A site that mixes oily side chains with charged ones poses a chemical dilemma: a binder gains by shielding nonpolar surface from water, but pays for any charge it buries without a partner. This site, on a Zeta toxin family protein from Rhizobium, spreads such a mixture across a helix, several strands and nearby loops. The binder was a nanobody, which reached it with all three of its variable loops, CDR1, CDR2 and CDR3. Every structure and binding outcome here came from computation, not from experiment.

Target sequence: MITPCLTILAGPNGAGKSTIYELMKPLGRFINADQLESALPSIVAKADRERAAARSALKAVKLQLARKRDFAIETTLAGNWPIRLMQEAKDAGYHIDFIFVFLDSAERSLDRVEYRVKLGGHDIPPDVIIRRFPRSLANLPRAVKLADEAAIIDNSAKFPRWVFMIEAGKVTHHDIQTDLDRQLWRLVRLGEVGH

Starting nanobody: QVQLVESGGGLVQPGGRLRLSCAASGFTSGILAMQWYRQSPGTERELVAAILFRIPLIDYGDSVKGRFTISRDNAKTTVYLEMNSLKPEDTATYYCSAILRFRRYWGRGTQVTVSS

Here is the predicted structure of the unmutated complex.
């Protein structure tokens, strides 16, 4: 009857996914997948709480899927788990919205880290951000291919910039300004066309 | 279907002012942002002003900061651009744009000419 919706809010840590979440207000329960992603070879001393949090998050996801409820996931897209989830949701008849939020330079990432530390947030080393971004980019075409609708958003400036949008497998808008935009455009074109 | 209609353009002397309006109709629930762009012949479209609907965030192009003001009505279906201290360099076709989920819409534009 009503098609359930899964929203994937993806992108590097510090890219401003929470601001985009507030702007777009995806339907349903919001589940942070950090525990699920950090459970990868994450070990033991912090492990009991982290394993419990990961089991709880996974249980919540499986319940949403089984009951065909709307829900949203926040992820870096650096691992394979979000891709497997999207495939499972697609097989379960979900409409999939995919939103990728990024920053265009290390300078802007550094500014965001400084701002977040000012507000009492945890500091993420710049080299961790740099290491994870290529993995997120590698998964981007796979995620776009699985999504029914997608938006790629540069959140480097004060106002977010929609670099391109995809609806029903067709690019409906693009605003290519930078070399990174061109790289993302080529990656998305592969995902759109190369099935 | 979303339709955007600009109005309020015209001819004005340097130092003058104009108020542009953009009326949105159709499926307007879920508009995330509305923006003003301008374009002169032989140039690319330039962002002039932008407003988010669900977050109180407004931004301006560098060339218009302090002179132009974007606002919207309480019904959130019309967006305005108050243009003060107009210069010949502001001469352009002004376009309204709306971001709605996963699609961008454009109006047909309104001409602003600043000439002595």
């Amino acid at each position: 009857m009503i098609t359930p919706c899964l929203t994937i809010l993806a992108g590097p840590n510090g890219a401003g996914k929470s601001t985009i979440y507030e702007l777009m207000k995806p339907l349903g329960r919001f589940i942070n997948a950090d525990q699920l992603e950090s459970a990868l070879p994450s070990i033991v001393a912090k492990a009991d709480r982290e394993r419990a949090a990961a089991r709880s998050a996974l249980k919540a996801v499986k319940l949403q899927l089984a009951r065909k409820r709307d829900f949203a996931i926040e992820t870096t897209l650096a691992g394979n788990w979000p891709i497997r989830l999207m495939q499972e949701a697609k097989d379960a008849g979900y409409h999939i919205d995919f939103i990728f939020v990024f920053l265009d330079s290390a300078e802007r990432s550094l500014d965001r880290v400084e701002y977040r530390v000012k507000l009492g947030g945890h500091d993420i080393p710049p080299d961790v951000i740099i290491r994870r971004f290529p993995r997120s980019l590698a998964n981007l075409p796979r995620a776009v291919k699985l999504a029914d609708e997608a938006a790629i958003i540069d959140n480097s400036a004060k106002f977010p910039r929609w670099v391109f949008m995809i609806e029903a497998g067709k690019v409906t808008h693009h605003d290519i300004q930078t070399d990174l935009d061109r790289q993302l455009w080529r990656l998305v074109r592969l995902g759109e066309v190369g099935h | 279907q979303v339709q955007l209609v600009e109005s309020g353009g015209g001819l004005v002397q340097p130092g003058g002012r104009l108020r542009l309006s953009c009326a949105a109709s159709g499926f307007t629930s879920g508009i995330l942002a509305m923006q003003w762009y301008r374009q002169s012949p032989g140039t690319e479209r330039e962002l002039v002003a932008a407003i988010l609907f669900r977050i109180p965030l407004i931004d301006y192009g560098d060339s218009v900061k302090g002179r132009f003001t974007i606002s919207r009505d309480n019904a959130k279906t019309t967006v305005y651009l108050e243009m003060n201290s107009l210069k010949p360099e502001d001469t352009a076709t002004y376009y309204c744009s709306a971001i709605l989920r996963f699609r961008r819409y454009w109006g047909r534009g309104t001409q602003v000419t600043v000439s002595s």

Residues are numbered sequentially along each chain, without an antibody numbering scheme. At the start, CDR1 and CDR2 lay against target L23, M24 and F159, while CDR3 covered the target's strands. Each step was made on the best design so far, called the baseline, and compared with it.

## Step 1: Position 99

The first replacement was I to V at position 99, in CDR3, where the isoleucine rested against target W162 and M165.

The change was predicted to be tolerated, and the baseline stayed as it was. Valine, shorter by one carbon, kept W162 but no longer reached M165, and binder F102 lost touch with target M24. The extra reach apparently mattered little.

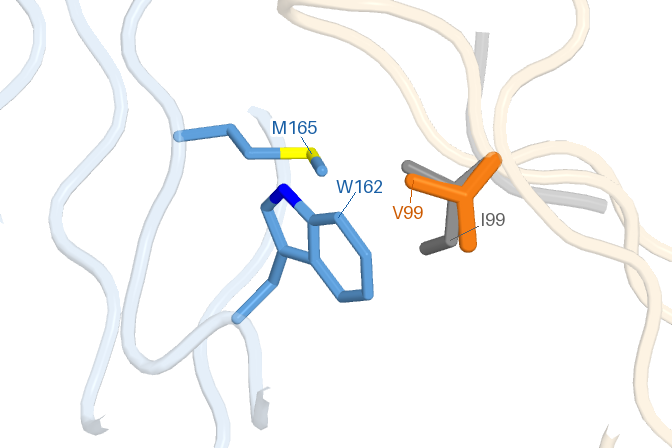
I to V at binder position 99 beside target W162 and M165, with the old side chain in gray, the new one in orange and target residues in blue. The close-ups each come from a single predicted structure, whose polar contacts are dashed; the text goes by what most predictions agree on, which may be fewer bonds.

## Step 2: Position 104

Further along CDR3 came R to M at position 104. The arginine had leaned on target H173 without forming a salt bridge.

The modelled interaction got stronger, and this design became the baseline. Methionine held on to H173 and added target M165, although binder A33, R54 and I55 each gave up some contact. A flexible, uncharged side chain may have covered this patch without the cost of drawing an unpaired charge out of water.

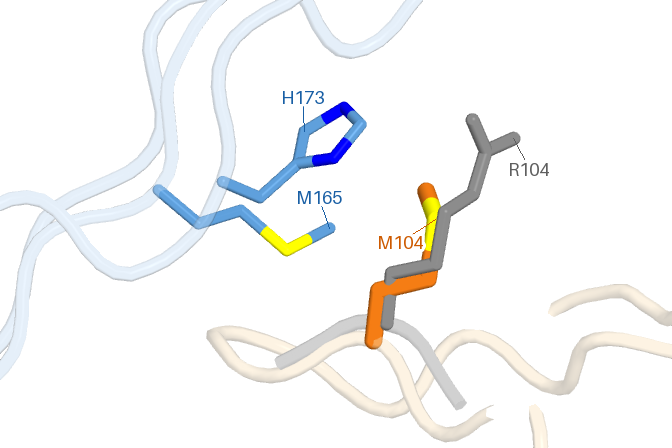
R to M at binder position 104, with target M165 and H173.

## Step 3: Position 29

In CDR1, S to R at position 29 replaced a serine that had no lasting contact with the target.

Computed binding hardly moved, so the serine stayed. Arginine found no steady partner either, and although some CDR3 contacts shifted, the position seemed to lie outside the working interface.

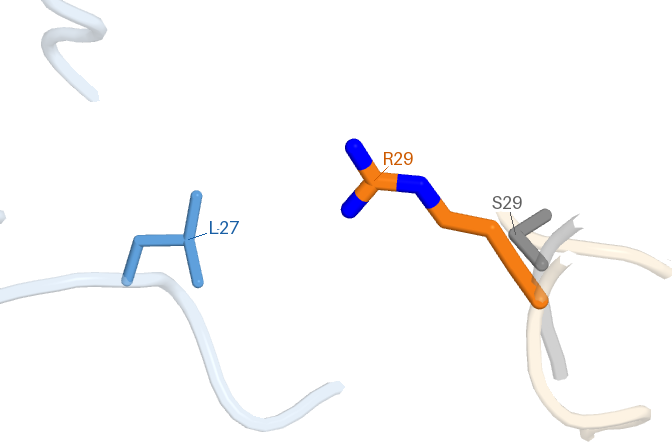
S to R at binder position 29, with target L27.

## Step 4: Positions 50 and 102

This step combined A to W at position 50 with F to I at position 102. The alanine touched target F159, while the phenylalanine nestled among target M24, D97, I99, E149, A150 and A151.

The result was a far poorer predicted binder and was set aside. Both new residues touched the same partners as the old ones, so those contacts do not explain the drop. Tryptophan may have crowded a space suited to alanine, as binder L57 lost target K158, or isoleucine may have fitted less snugly than a flat ring. The two effects could not be separated.

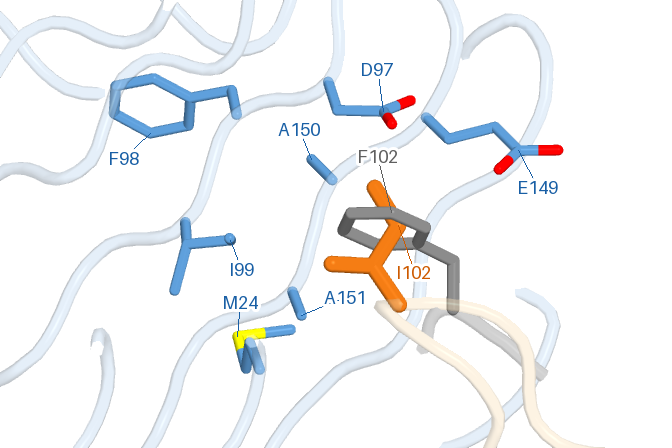
F to I at binder position 102, with target M24, D97, F98, I99 and E149 to A151.

## Step 5: Positions 51 and 52

Two CDR2 neighbours changed together, I to V at position 51 and L to W at position 52. The isoleucine only grazed target F159, whereas the leucine sat against target L23, F159 and P160.

Computed binding went down sharply, and neither replacement was kept. Valine made no steady contact, and tryptophan traded F159 for target W162. Binder A50, R54 and L57 also lost contacts, suggesting that the bulky ring had unsettled the loop, though this pair alone could not establish which replacement was responsible.

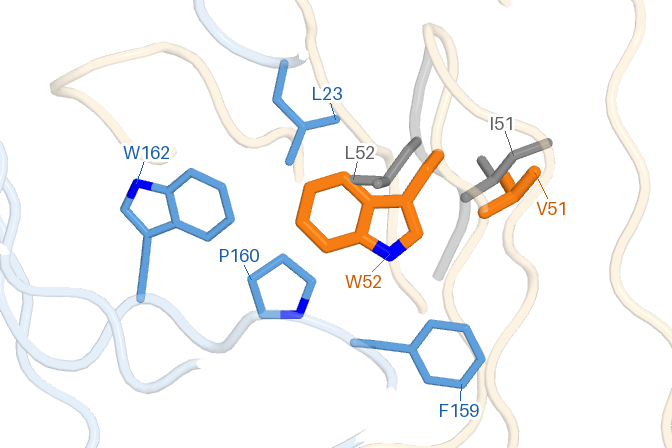
L to W at binder position 52 and I to V at position 51, with target L23, F159, P160 and W162.

## Step 6: Position 101

Next was R to K at position 101, in CDR3. The arginine lay against target M24 and hydrogen-bonded to the backbone of target M24 and K25.

The modelled interaction was about as strong as before, leaving the baseline in place. Lysine stayed against M24 without those hydrogen bonds, while binder I55 reached target T19 and the backbone of binder F102 bonded to target T172. Either the lost bonds were worth little or the gains offset them.

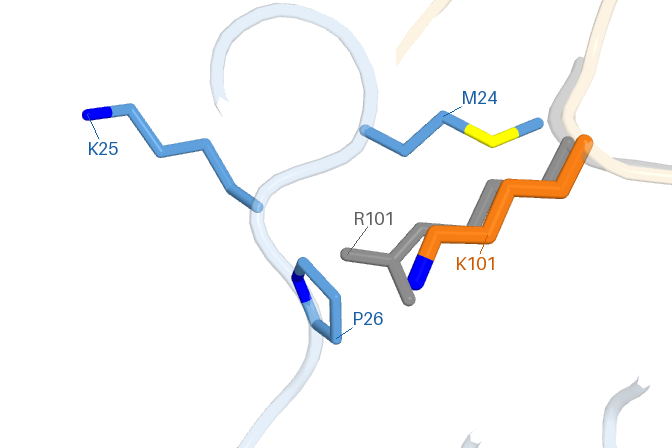
R to K at binder position 101, with target M24, K25 and P26.

## Step 7: Position 99 again

The replacement I to V at position 99 returned, now alongside binder M104. In this baseline, the isoleucine's steady partner was target W162.

The design was expected to bind about equally well and was not adopted. Valine preserved the W162 contact, which either branched side chain seemed able to supply.

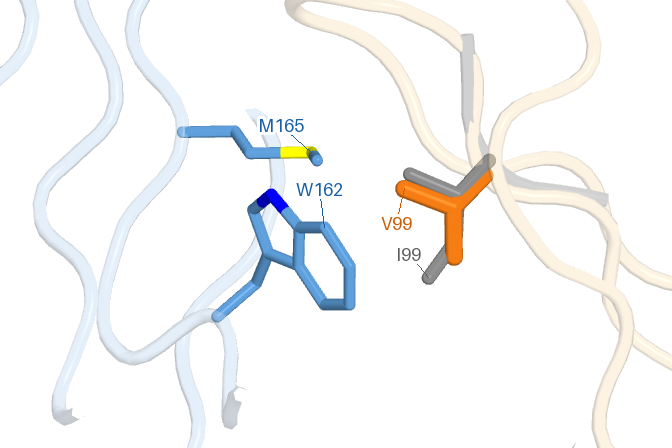
I to V at binder position 99, with target W162 and M165.

## Step 8: Position 52

With L to K at position 52, a charged side chain took the place of the leucine that met target L23, F159 and P160.

This was predicted to be severely damaging, and leucine was retained. Lysine touched the very same residues, so the likely explanation lay in its chemistry. Its amino group would shed water among nonpolar neighbours with little in return, and its unbranched chain may have filled the space poorly.

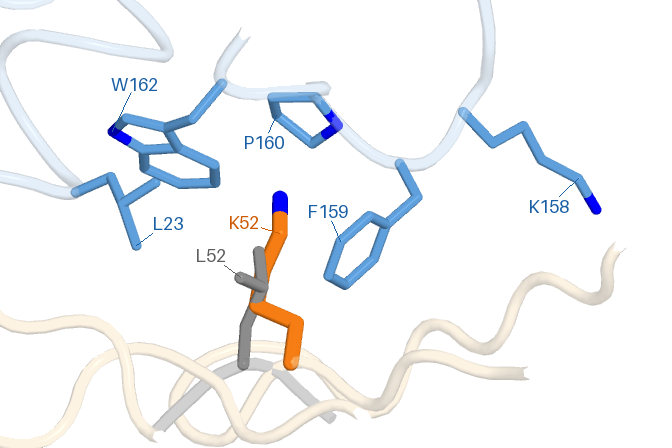
L to K at binder position 52, with target L23, K158, F159, P160 and W162.

## Step 9: Positions 54 and 101

Here R to H at position 54 accompanied R to F at position 101. Binder R54 touched target L23 and K25 and hydrogen-bonded to the L23 backbone. Binder R101 touched target M24 and bonded to the backbone of M24 and K25.

The modelled interaction got weaker, and the pair was dropped. Histidine kept only its nonpolar contact with L23. Phenylalanine spread across target I20, M24, I99, A151, I153 and W162, with a backbone hydrogen bond to W162. Wider contact was evidently not enough, perhaps because the arginines' bonds or charges were worth more, but neither replacement could be blamed alone.

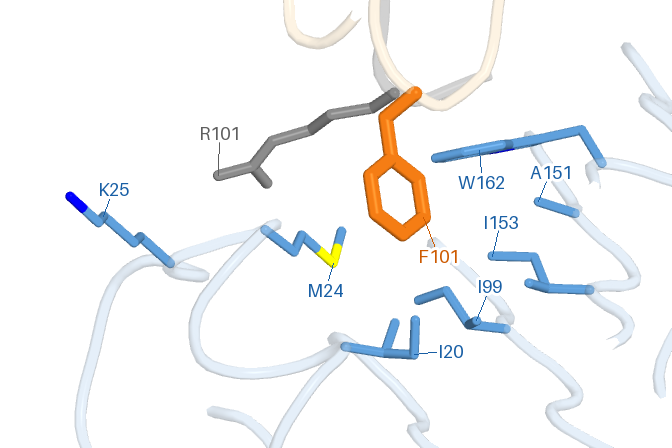
R to F at binder position 101, with target I20, M24, K25, I99, A151, I153 and W162.

## Step 10: Position 52 again

This time L to W at position 52 was made alone, removing the leucine from between target L23, F159 and P160.

The variant was expected to be a much weaker binder, and the baseline stood. As in step 5, tryptophan exchanged F159 for target W162, while binder R54 and L57 lost target K25 and K158, respectively. It was thus enough by itself to cause a large predicted loss. Together with the lysine result, this suggested a position sensitive to both size and polarity.

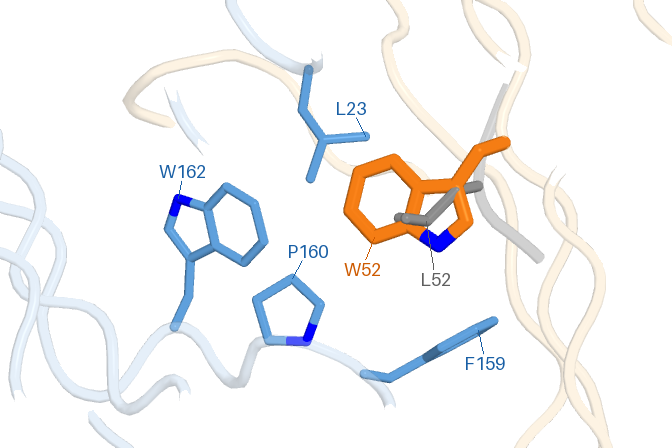
L to W at binder position 52, with target L23, F159, P160 and W162.

## Step 11: Positions 102 and 104

CDR3 received F to R at position 102 and M to N at position 104. The phenylalanine occupied the patch around target I99 and A151, and the methionine lay on target M165 and H173.

Computed binding fell steeply, so both were discarded. Arginine formed a salt bridge with target E149 and contacted target E167 and T172, but left the nonpolar patch. Asparagine hydrogen-bonded to H173 and lost M165. The new polar bonds, which must compete with water, probably could not repay the nonpolar contact lost by the pair.

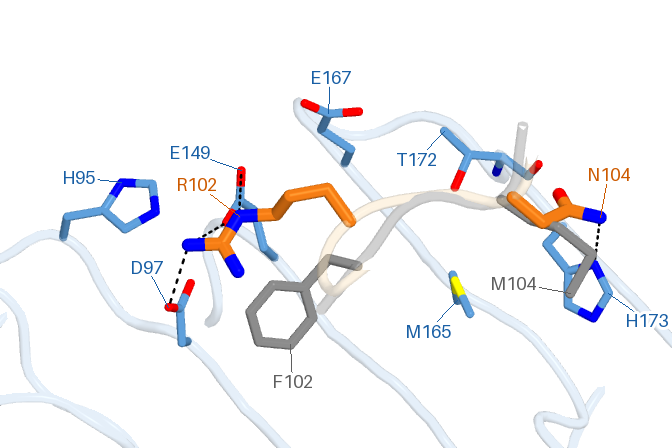
F to R at binder position 102 and M to N at position 104, with target residues including E149, M165, E167, T172 and H173.

## Step 12: Positions 53 and 100

This step paired F to M at position 53, in CDR2, with L to G at position 100, in CDR3. The phenylalanine had no stable target contact, and the leucine merely brushed target M165.

Together they were predicted to be advantageous, and both entered the baseline. The new residues engaged the target no more than the old ones had. Elsewhere, binder L32 gained target W162, binder I55 gained target T19, and the backbone of binder F102 bonded to target T172. Meanwhile binder M104 lost target M165, and binder R101 lost its bond to target K25. The loops may have settled more comfortably, perhaps helped by glycine's backbone freedom, but the credit could not be divided.

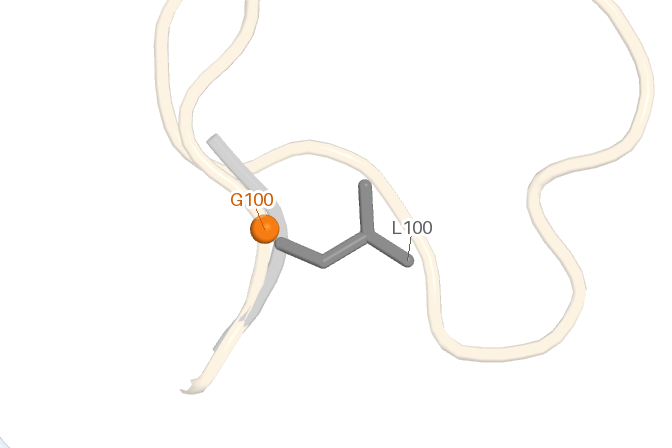
L to G at binder position 100, with no target residue near enough to be drawn.

## Step 13: Position 99 beside glycine

On the new baseline, I to V at position 99 again shortened the side chain facing target W162.

Predicted binding was essentially unchanged, and isoleucine remained. Valine still touched W162, as binder A33 now did too. Across three backgrounds, the extra carbon had appeared dispensable.

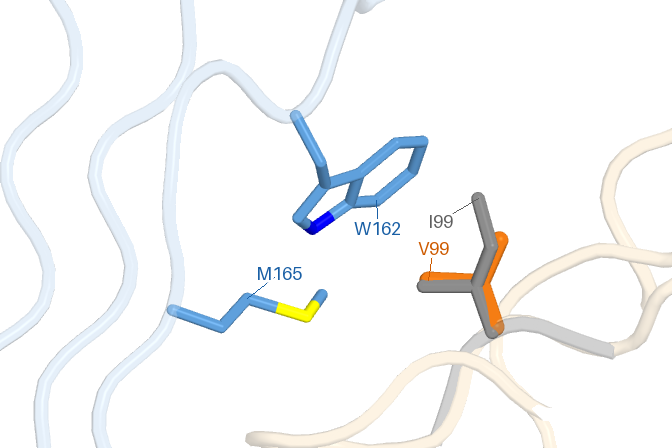
I to V at binder position 99, shown with target W162 and M165.

## Step 14: Positions 101 and 102

The replacements were R to M at position 101 and F to V at position 102. The arginine bonded to the target M24 backbone and formed a salt bridge with target D97. The phenylalanine covered target D97, I99 and E149 to A151, with its backbone bonded to target T172.

The modelled interaction became far weaker, and the baseline held. Methionine touched target M24 and P26 without the polar bonds, and valine lost A150 and T172. A new salt bridge from binder R103 to E149 did not compensate. Valine was plausibly too small for the ring's place, although the loss of arginine may also have contributed.

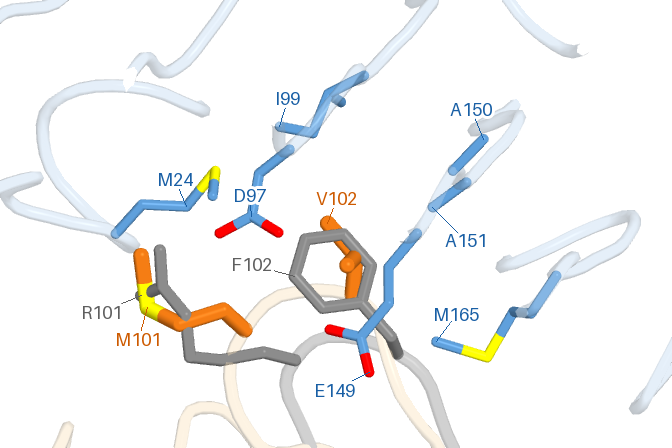
F to V at binder position 102 and R to M at position 101, with target M24, D97, I99, E149 to A151 and M165.

## Step 15: Position 51

In CDR2, I to L at position 51 moved the branch point of a side chain that only skimmed target F159.

It gave neither a better nor a poorer predicted binder and was not carried forward. Leucine touched F159 just as lightly, which probably left little for the difference in shape to affect.

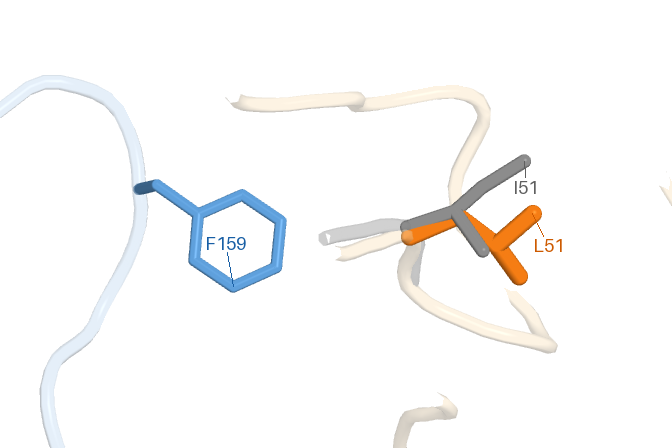
I to L at binder position 51, with target F159.

## What this target wants

The best design came from step 12 and was a better predicted binder than the start, with a confidently modelled interface. It carried F to M at position 53, L to G at position 100 and R to M at position 104.

Final nanobody: QVQLVESGGGLVQPGGRLRLSCAASGFTSGILAMQWYRQSPGTERELVAAILMRIPLIDYGDSVKGRFTISRDNAKTTVYLEMNSLKPEDTATYYCSAIGRFRMYWGRGTQVTVSS

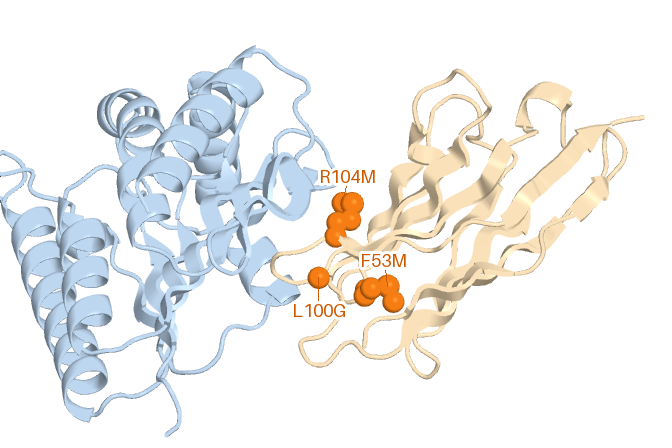
The final complex, with the target in pale blue, the binder in pale orange and side chains that differ from the start as orange spheres.

The predictions favored two nonpolar anchors. The clearest was a medium-sized aliphatic residue, leucine, at binder position 52 against target L23, F159 and P160. The other was phenylalanine at binder position 102, on the strands around target I99 and A151. Every design lacking it fared far worse, though each carried a second replacement.

Around these anchors, the predictions favored methionine over arginine at binder position 104, beside target H173, and the pairing of binder M53 and G100 at the fringe of the interface. They accepted isoleucine or valine at binder position 99, against target W162, and arginine or lysine at binder position 101, near target M24. They argued against lysine's charge or tryptophan's bulk at position 52, against exchanging both binder R54 and R101 for rings, and against giving up nonpolar cover in CDR3 for new salt bridges.